The target was a DUF5615 domain-containing protein from Archaea.

Target sequence: MHFKLDENIPLRLERFLKTMNYSVSTVFSENISGINDTDLLSLCTKEDFILVTLDKDFVNLSSVQAHAGIIILRLRSQGIRAVIDAFERIVEKIPLQRAKNHVVIVEEHSIKIRR

Starting minibinder sequence: QEGEVSAEEEAELKELFEEAKEKNEDEYEYLFVPDGESYDGLTDYFAFIAELREASKAGELSEEEREDYKERFEDFKEFLKEELQ

The two are predicted to dock like this:
């Protein structure tokens, strides 16, 4: 199971996930910064990657385009601490396999998994 | 003399809860995480708050537990208002 971090995700989250032995990469490390949402999601789908993003527009995109899983961090603060805390919440509260082929929305006080 | 949470506030919370549940029930499996604990949807947390209310009315809560109940009640009410915006 591999996570692809969108360009707006702090790089410290990549380090956090690698410390926990997850397979992870970013758009920066693959020189695809600035890729549009449709192409990014297509790339992730083709490679069987779970996309991690701050962009709620992927909820709508996921309704009209195939995906291998999307984790959307919908937070009031998008600082490094808030993003790390949000992902820690997922890891603590659900098996990450729940994100495979699903849309997961993480907020400060909730985790929503689209049916 | 009066409990910290009025009957009017309890009714308001119930209305907010029912609206929020209806808004989210069809599309998402919902995990509510108000603190370090997680609850299977808003219904489980509302039930927990109702248990605290009954214990408060029965005089079964310590002063510290009563303050915790009041804080949880207010926090949940504000969360539900934000969910409905």
């Amino acid at each position: 199971m591999h996570f692809k971090l969108d360009e707006n995700i702090p790089l410290r989250l990549e380090r956090f996930l690698k410390t926990m032995n997850y397979s992870v990469s970013t758009v920066f490390s693959e020189n695809i910064s600035g890729i549009n949402d449709t192409d990014l999601l297509s790339l992730c789908t083709k490679e069987d990657f779970i996309l991690v993003t701050l962009d709620k527009d992927f909820v709508n995109l996921s309704s009209v385009q195939a995906h291998a899983g999307i984790i959307i961090l919908r937070l009031r603060s998008q600082g490094i601490r808030a993003v790390i805390d949000a992902f820690e919440r997922i890891v603590e509260k659900i098996p990450l396999q729940r994100a495979k082929n699903h849309v997961v929305i993480v907020e400060e006080h909730s985790i929503k998994i689209r049916r | 003399q009066e409990g910290e949470v009025s009957a009017e506030e309890e009714a308001e919370l119930k209305e907010l809860f029912e609206e929020a549940k209806e808004k989210n029930e069809d599309e998402y499996e919902y995990l509510f995480v108000p603190d370090g604990e997680s609850y299977d949807g808003l219904t489980d947390y509302f039930a927990f708050i109702a248990e605290l209310r009954e214990a408060s009315k029965a005089g079964e809560l310590s002063e510290e537990e009563r303050e915790d109940y009041k804080e949880r009640f207010e926090d949940f009410k504000e969360f539900l208002k934000e969910e409905l915006q």

All structures and outcomes below came from computational modelling and are plausible but untested predictions.

## Variant 1

Introduced together, p.Glu27Tyr, p.Tyr28Asp, p.Tyr30Met and p.Phe32His gave a much lower predicted affinity than the starting design, which remained the reference. On the binder's strand, Tyr28 had lain against target Ile105, Lys112, Ile113 and Arg114, Tyr30 against Ser110 and Lys112, and Phe32 against His109. The preceding Glu27 had touched target Arg114. The variant could not be placed reliably, perhaps because the strand had lost its broad aromatic surface.

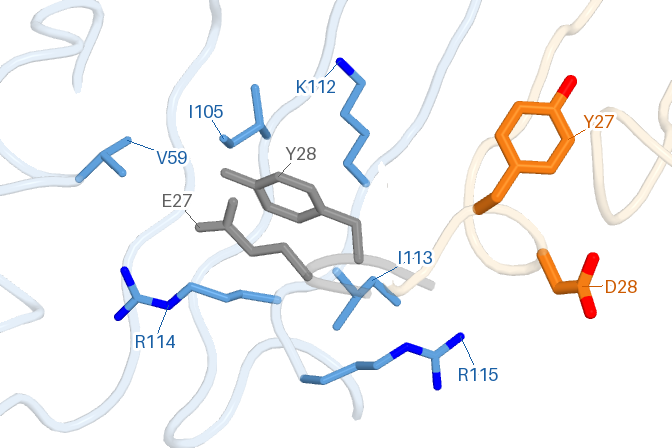
p.Tyr28Asp and p.Glu27Tyr overlaid on the reference pose near target Ile105, Lys112 and Arg114, with old side chains gray, new ones orange and target residues blue. These views use one predicted model apiece and draw its polar contacts as dashes; the description keeps to bonds found in a majority of the models.

## Variant 2

In the presence of p.Phe32Ala and p.Glu82Asn, predicted binding was diminished. Alanine removed the ring that had rested on target His109, and neutral asparagine could not reproduce the third helix's salt bridge to target Arg76. Either loss might have mattered, but no dependable complex emerged.

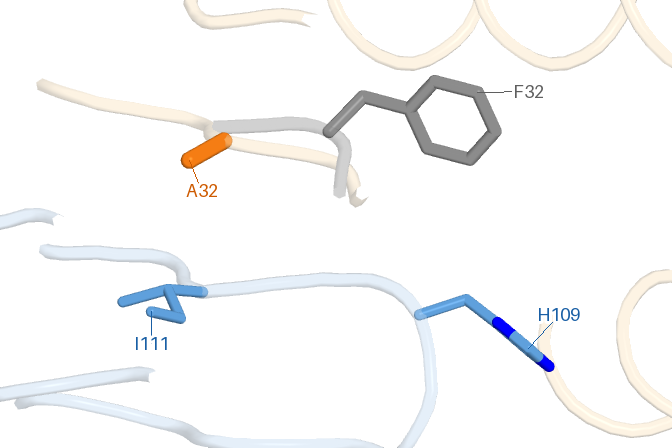
p.Phe32Ala beside target His109 and Ile111.

## Variant 3

The variant with p.Glu29Arg and p.Val33Lys seemed, in the model, to bind far less strongly than the reference. Binder Glu29 had formed a salt bridge with target Arg98, and Val33, in the loop after the strand, had touched target Lys93. Both substitutions put positive charge near positive charge, suggesting repulsion, although the new arrangement was uncertain.

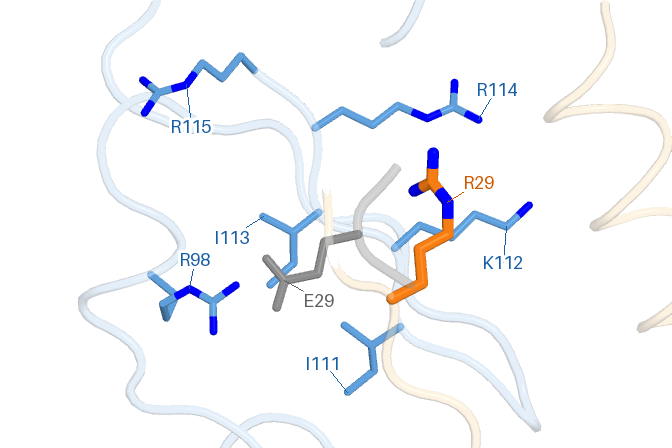
p.Glu29Arg near target Arg98 and Ile113.

## Variant 4

The p.Asn24Phe and p.Glu63Pro variant lost much of its predicted affinity. Neither original residue had touched the target consistently, and the variant had no reliable placement, so contacts offered no explanation. Proline may have disturbed the binder's third helix, or phenylalanine the first.

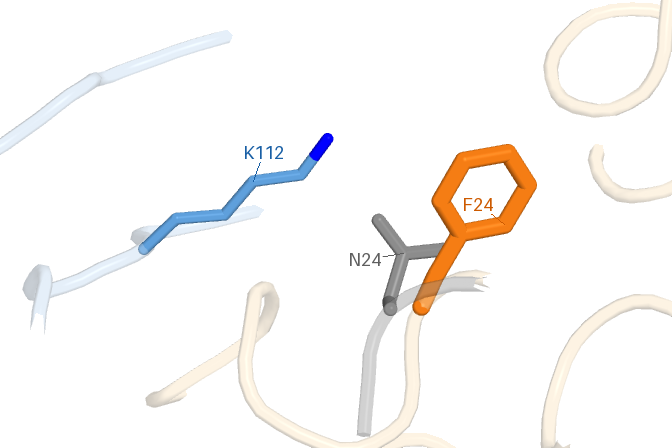
p.Asn24Phe overlaid on the reference pose, with target Lys112.

## Variant 5

Once p.Leu31His and p.Arg72Trp were made, the binder was predicted to grip the target more tightly, and this variant became the reference. His31 kept the strand's backbone hydrogen bond to target Ile111, while its side chain lay against Ile94 and Ile111, where leucine had met Lys93 and Ile111. Trp72, on the third helix, only grazed target His109.

Binder Val33 also gained contact with target Ile90 and a backbone hydrogen bond to Arg89, although Glu27 and Tyr28 each shed some packing. A better fit against the target's isoleucines may have helped, but neither substitution was tested alone.

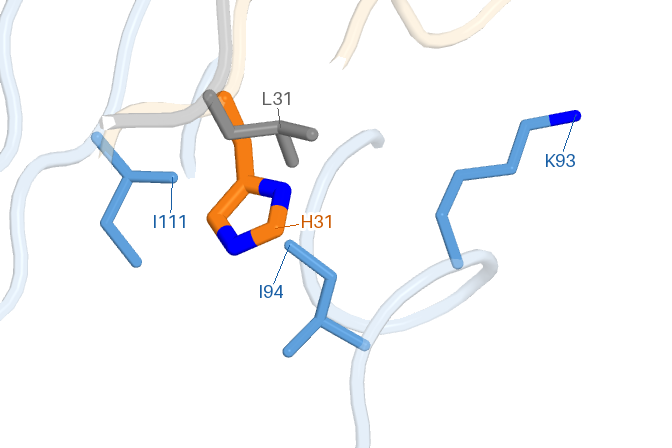
p.Leu31His among target Lys93, Ile94 and Ile111.

## Variant 6

What p.His31Ile and p.Val33Ile did to predicted binding was reduce it sharply. Ile31 retained the backbone bond to target Ile111, but its side chain no longer rested on Ile94 or Ile111. Ile33 left target Ile90 for Ile111 and lost the hydrogen bond to Arg89. Branching close to the backbone may have suited position 31 poorly, despite isoleucine's hydrophobicity.

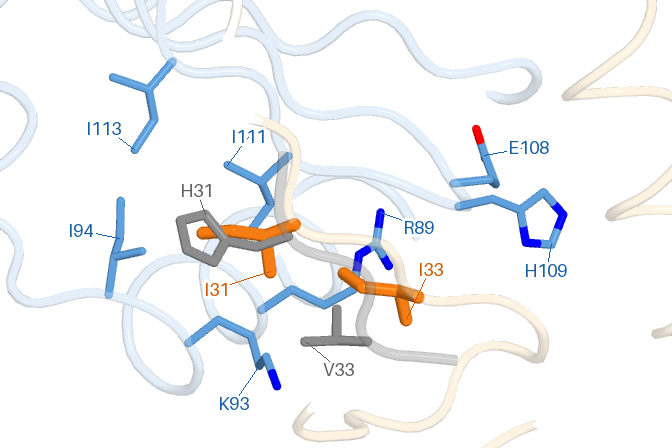
p.Val33Ile and p.His31Ile near target Arg89, Ile94, His109 and Ile111.

## Variant 7

Introduced into the reference, p.His31Gly, p.Val33Thr, p.Ala47Ser and p.Asp75Glu severely compromised predicted affinity. Glycine left no side chain to meet target Ile94 and Ile111, and threonine brought a polar group to the spot beside Ile90. Binder Asp75 had hydrogen-bonded to target His109, whereas Ala47 had made no lasting contact. Lost packing was a plausible cause, but the complex was too uncertain to tell.

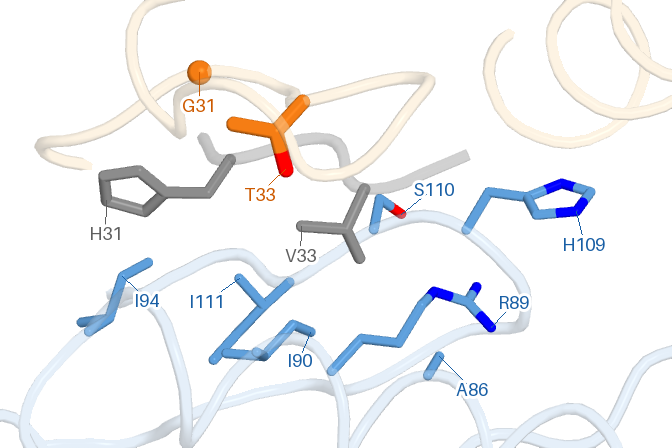
p.Val33Thr and p.His31Gly overlaid on the reference pose near target Ile90, Ile94 and Ile111.

## Variant 8

With p.Val33Pro, p.Ser38Ala, p.Glu71Ile and p.Glu78Gly present, modelled binding appeared greatly diminished, and no trustworthy placement was found. Proline lacks an amide hydrogen and may have broken the backbone pairing of position 33 with target His109. Binder Ser38 had touched target Lys93, Glu71 had sat near the like-charged Glu108, and Glu78 had brushed Arg76. Glycine could also have loosened the third helix.

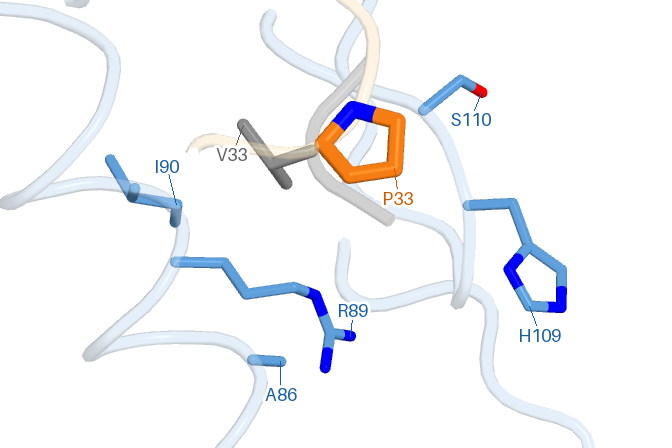
p.Val33Pro near target Arg89, Ile90 and His109.

## Variant 9

The variant carrying p.Pro34Thr and p.Glu83Asn seemed to bind far less strongly in the prediction. On the third helix, Asn83 replaced the salt bridge to target Lys112 with a hydrogen bond. In the loop, Thr34 lost proline's contact with target His109, and the backbone bonds from binder Val33 to Arg89 and Gly36 to Lys93 disappeared. Both the missing charge and a more flexible loop could have contributed.

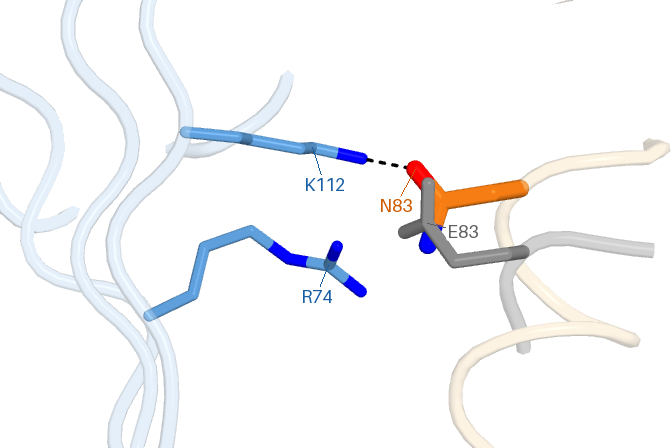
p.Glu83Asn with target Arg74 and Lys112.

## Variant 10

The variant combining p.Glu10Leu, p.Ser38Val, p.Glu74Asp and p.Glu82Asp gained predicted affinity and became the reference. The shorter Asp82 kept the salt bridges to target Arg74 and Arg76 while no longer lying close to Glu107, which may have eased repulsion. Val38 met target Lys93 as serine had, offering more nonpolar surface to its long side chain. Binder positions 10 and 74 stayed out of steady contact, and no substitution could be credited individually.

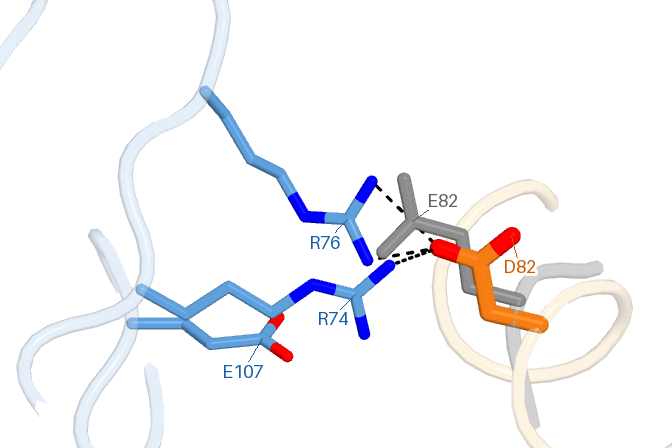
p.Glu82Asp with target Arg74, Arg76 and Glu107.

## Variant 11

Once p.Asn24Lys and p.Val33Ile were made, the binder was expected to hold the target more tightly, and both were carried forward. Ile33 kept valine's contact with target Ile90 and backbone bond to His109, but gave up its other packing and the bond to Arg89. Lys24 made no steady contact, while binder Glu71 newly touched target His109. These contacts did not clearly explain the gain, but Ile33's tolerance here pointed to His31Ile as the likelier problem in variant 6.

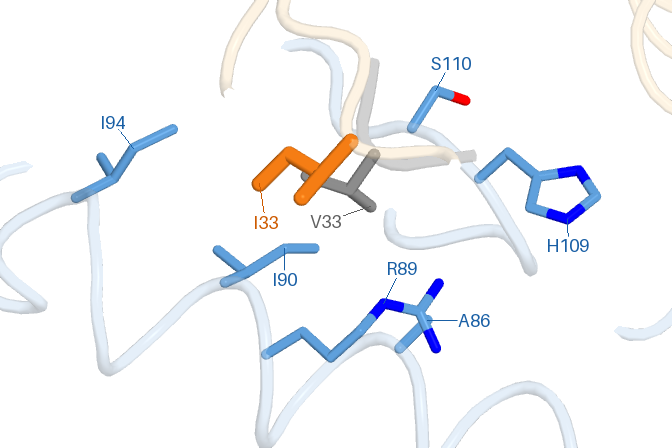
p.Val33Ile near target Arg89, Ile90 and His109.

## Variant 12

The effect of p.Tyr30Ser and p.Glu83Asp on predicted binding was to reduce it. Both original residues had engaged target Lys112. Ser30 merely grazed target Ile111, and Asp83 made no stable contact, apparently being too short. Binder Phe79 and Asp82 picked up contacts with Lys112, seemingly without making up the loss.

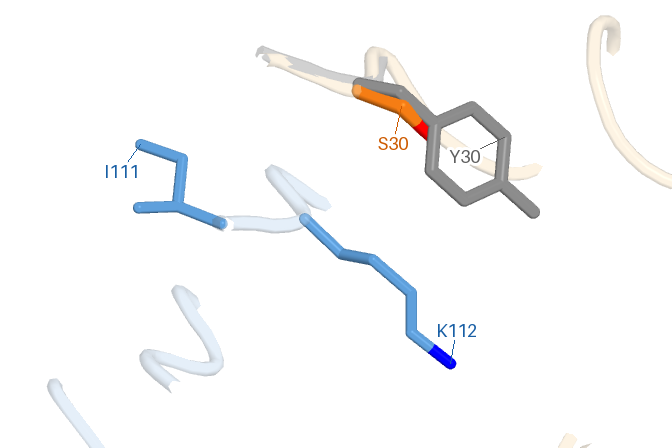
p.Tyr30Ser beside target Ile111 and Lys112.

## Variant 13

Introduced as a pair, p.Glu29Lys and p.Glu71Arg gave a far lower predicted affinity. Lys29 preserved the backbone bond to target Ile113 but lost the salt bridge to Arg98, and binder Glu25 and Glu27 lost their backbone bonds to target Arg115. Arg71 removed a like-charge pairing with target Glu108 and hydrogen-bonded to His109. Together with variant 3, this suggested that positive charge was unwelcome at position 29.

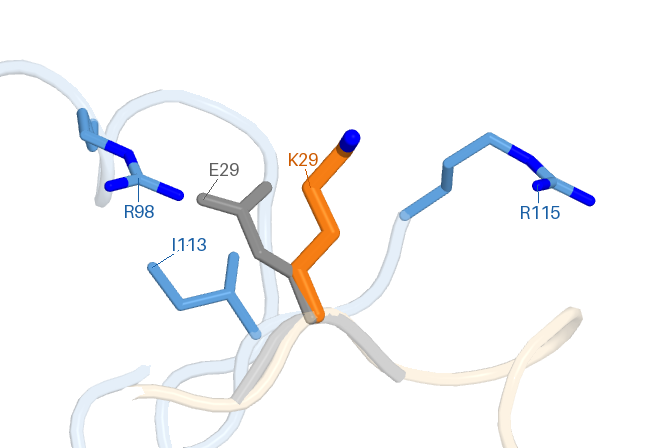
p.Glu29Lys near target Arg98, Ile113 and Arg115.

## Variant 14

In the presence of p.Tyr28Lys and p.Phe79Trp, computed binding appeared much weaker, with no dependable placement. Lysine put a positive charge where the tyrosine ring had lain against target Lys112 and Arg114. On the third helix, tryptophan added bulk where Phe79 had touched target Glu107. Repulsion or crowding could have been responsible.

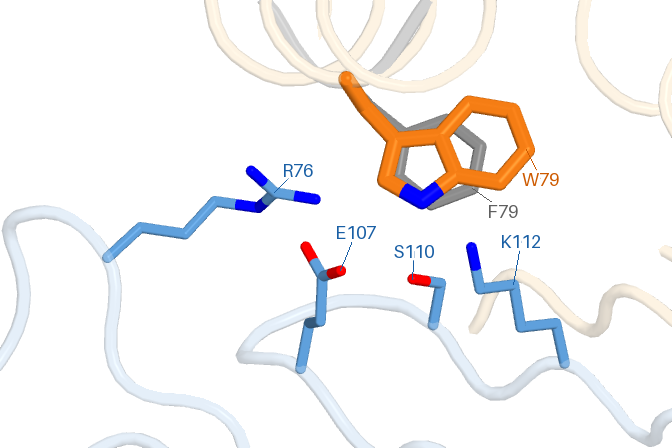
p.Phe79Trp overlaid on the reference pose near target Arg76, Glu107, Ser110 and Lys112.

## Variant 15

The variant with p.Phe32Leu and p.Ile33Val seemed, by prediction, to bind less strongly than the reference. Phe32 had rested on target Ser110, whereas leucine only skimmed Ser110 and His109. Val33 kept its backbone bond and touched target Ile90, His109 and Ser110, but binder Glu71 lost contact with His109. The missing ring looked the more likely cause.

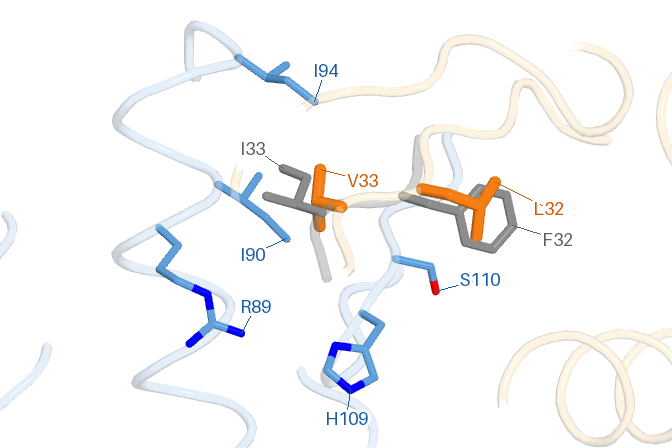
p.Ile33Val and p.Phe32Leu near target Ile90, His109 and Ser110.

## Variant 16

The p.Tyr30Phe and p.Ile33Val variant roughly kept its predicted affinity, and the reference was unchanged. Phe30 lay against target Lys112 just as tyrosine had, suggesting that the hydroxyl was dispensable. Val33 kept target Ile90 and regained the backbone bond to Arg89. Valine's apparent tolerance here further implicated Leu32 in the previous variant.

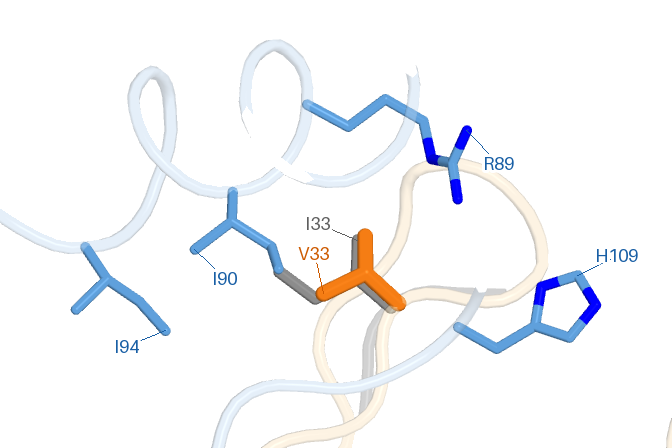
p.Ile33Val near target Arg89, Ile90 and His109.

## Variant 17

Once p.Tyr30Phe, p.Phe32Leu, p.Val38Ile and p.Glu83Pro were made, the binder was predicted to grip far more loosely. Phe30 and Ile38 maintained contact with target Lys112 and Lys93, respectively, but Leu32 again made only glancing contact. Pro83 traded the salt bridge to target Lys112 for a backbone hydrogen bond. Binder Tyr28, His31 and Ile33 also lost their packing against target Lys112, Ile111 and Ile90, respectively. The changes at positions 32 and 83 were the likeliest causes.

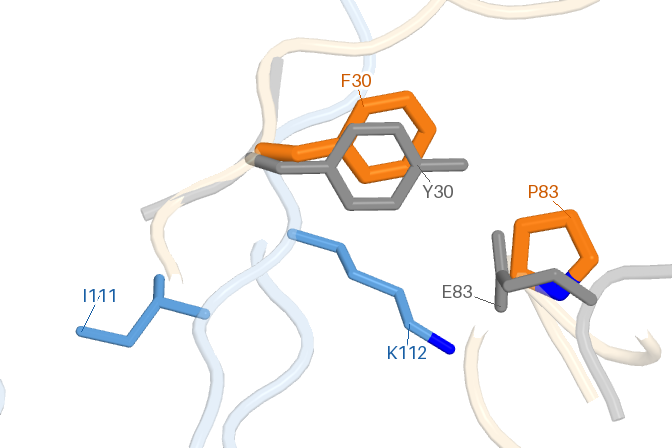
p.Tyr30Phe and p.Glu83Pro beside target Ile111 and Lys112.

## Final design

Variant 11 was the best overall, with a confidently modelled interface and much stronger predicted binding than the starting design. It carried p.Glu10Leu, p.Asn24Lys, p.Leu31His, p.Val33Ile, p.Ser38Val, p.Arg72Trp, p.Glu74Asp and p.Glu82Asp.

Final sequence: QEGEVSAEELAELKELFEEAKEKKEDEYEYHFIPDGEVYDGLTDYFAFIAELREASKAGELSEEEREDYKEWFDDFKEFLKDELQ

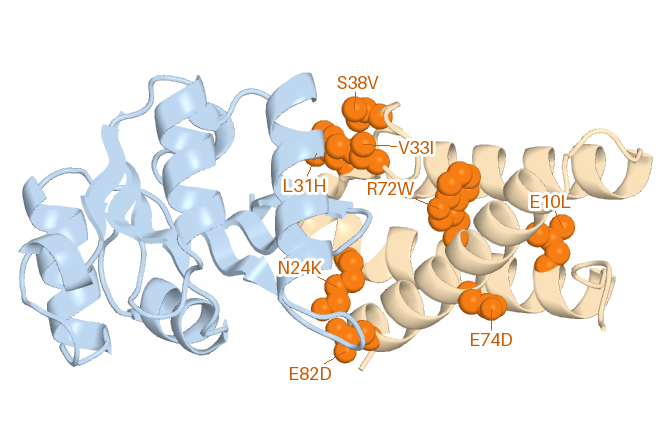
The final complex, with the target pale blue, the binder pale orange and side chains that differ from the start as orange spheres.

## What the predictions favored

The predictions favored backbone pairing between binder residues 27 to 33 and the target's edge, at Arg115, Ile113, Ile111 and His109. They preferred aromatic rings at binder positions 28, 30 and 32, lying against target Arg114, Lys112 and Ser110. Histidine at 31 and valine or isoleucine at 33 covered target Ile94, Ile111 and Ile90, with Val38 against Lys93.

Acidic binder residues matched the target's basic ones: Glu29 for Arg98, the short Asp82 for Arg74 and Arg76, and the longer Glu83 for Lys112.

The models argued against positive charge at binder positions 28, 29 and 33, loss of the strand's rings, isoleucine or glycine at 31, proline at 33 or in the third helix, and shortening or neutralizing Glu83. Because substitutions were always made in combination, each of these preferences remained an inference.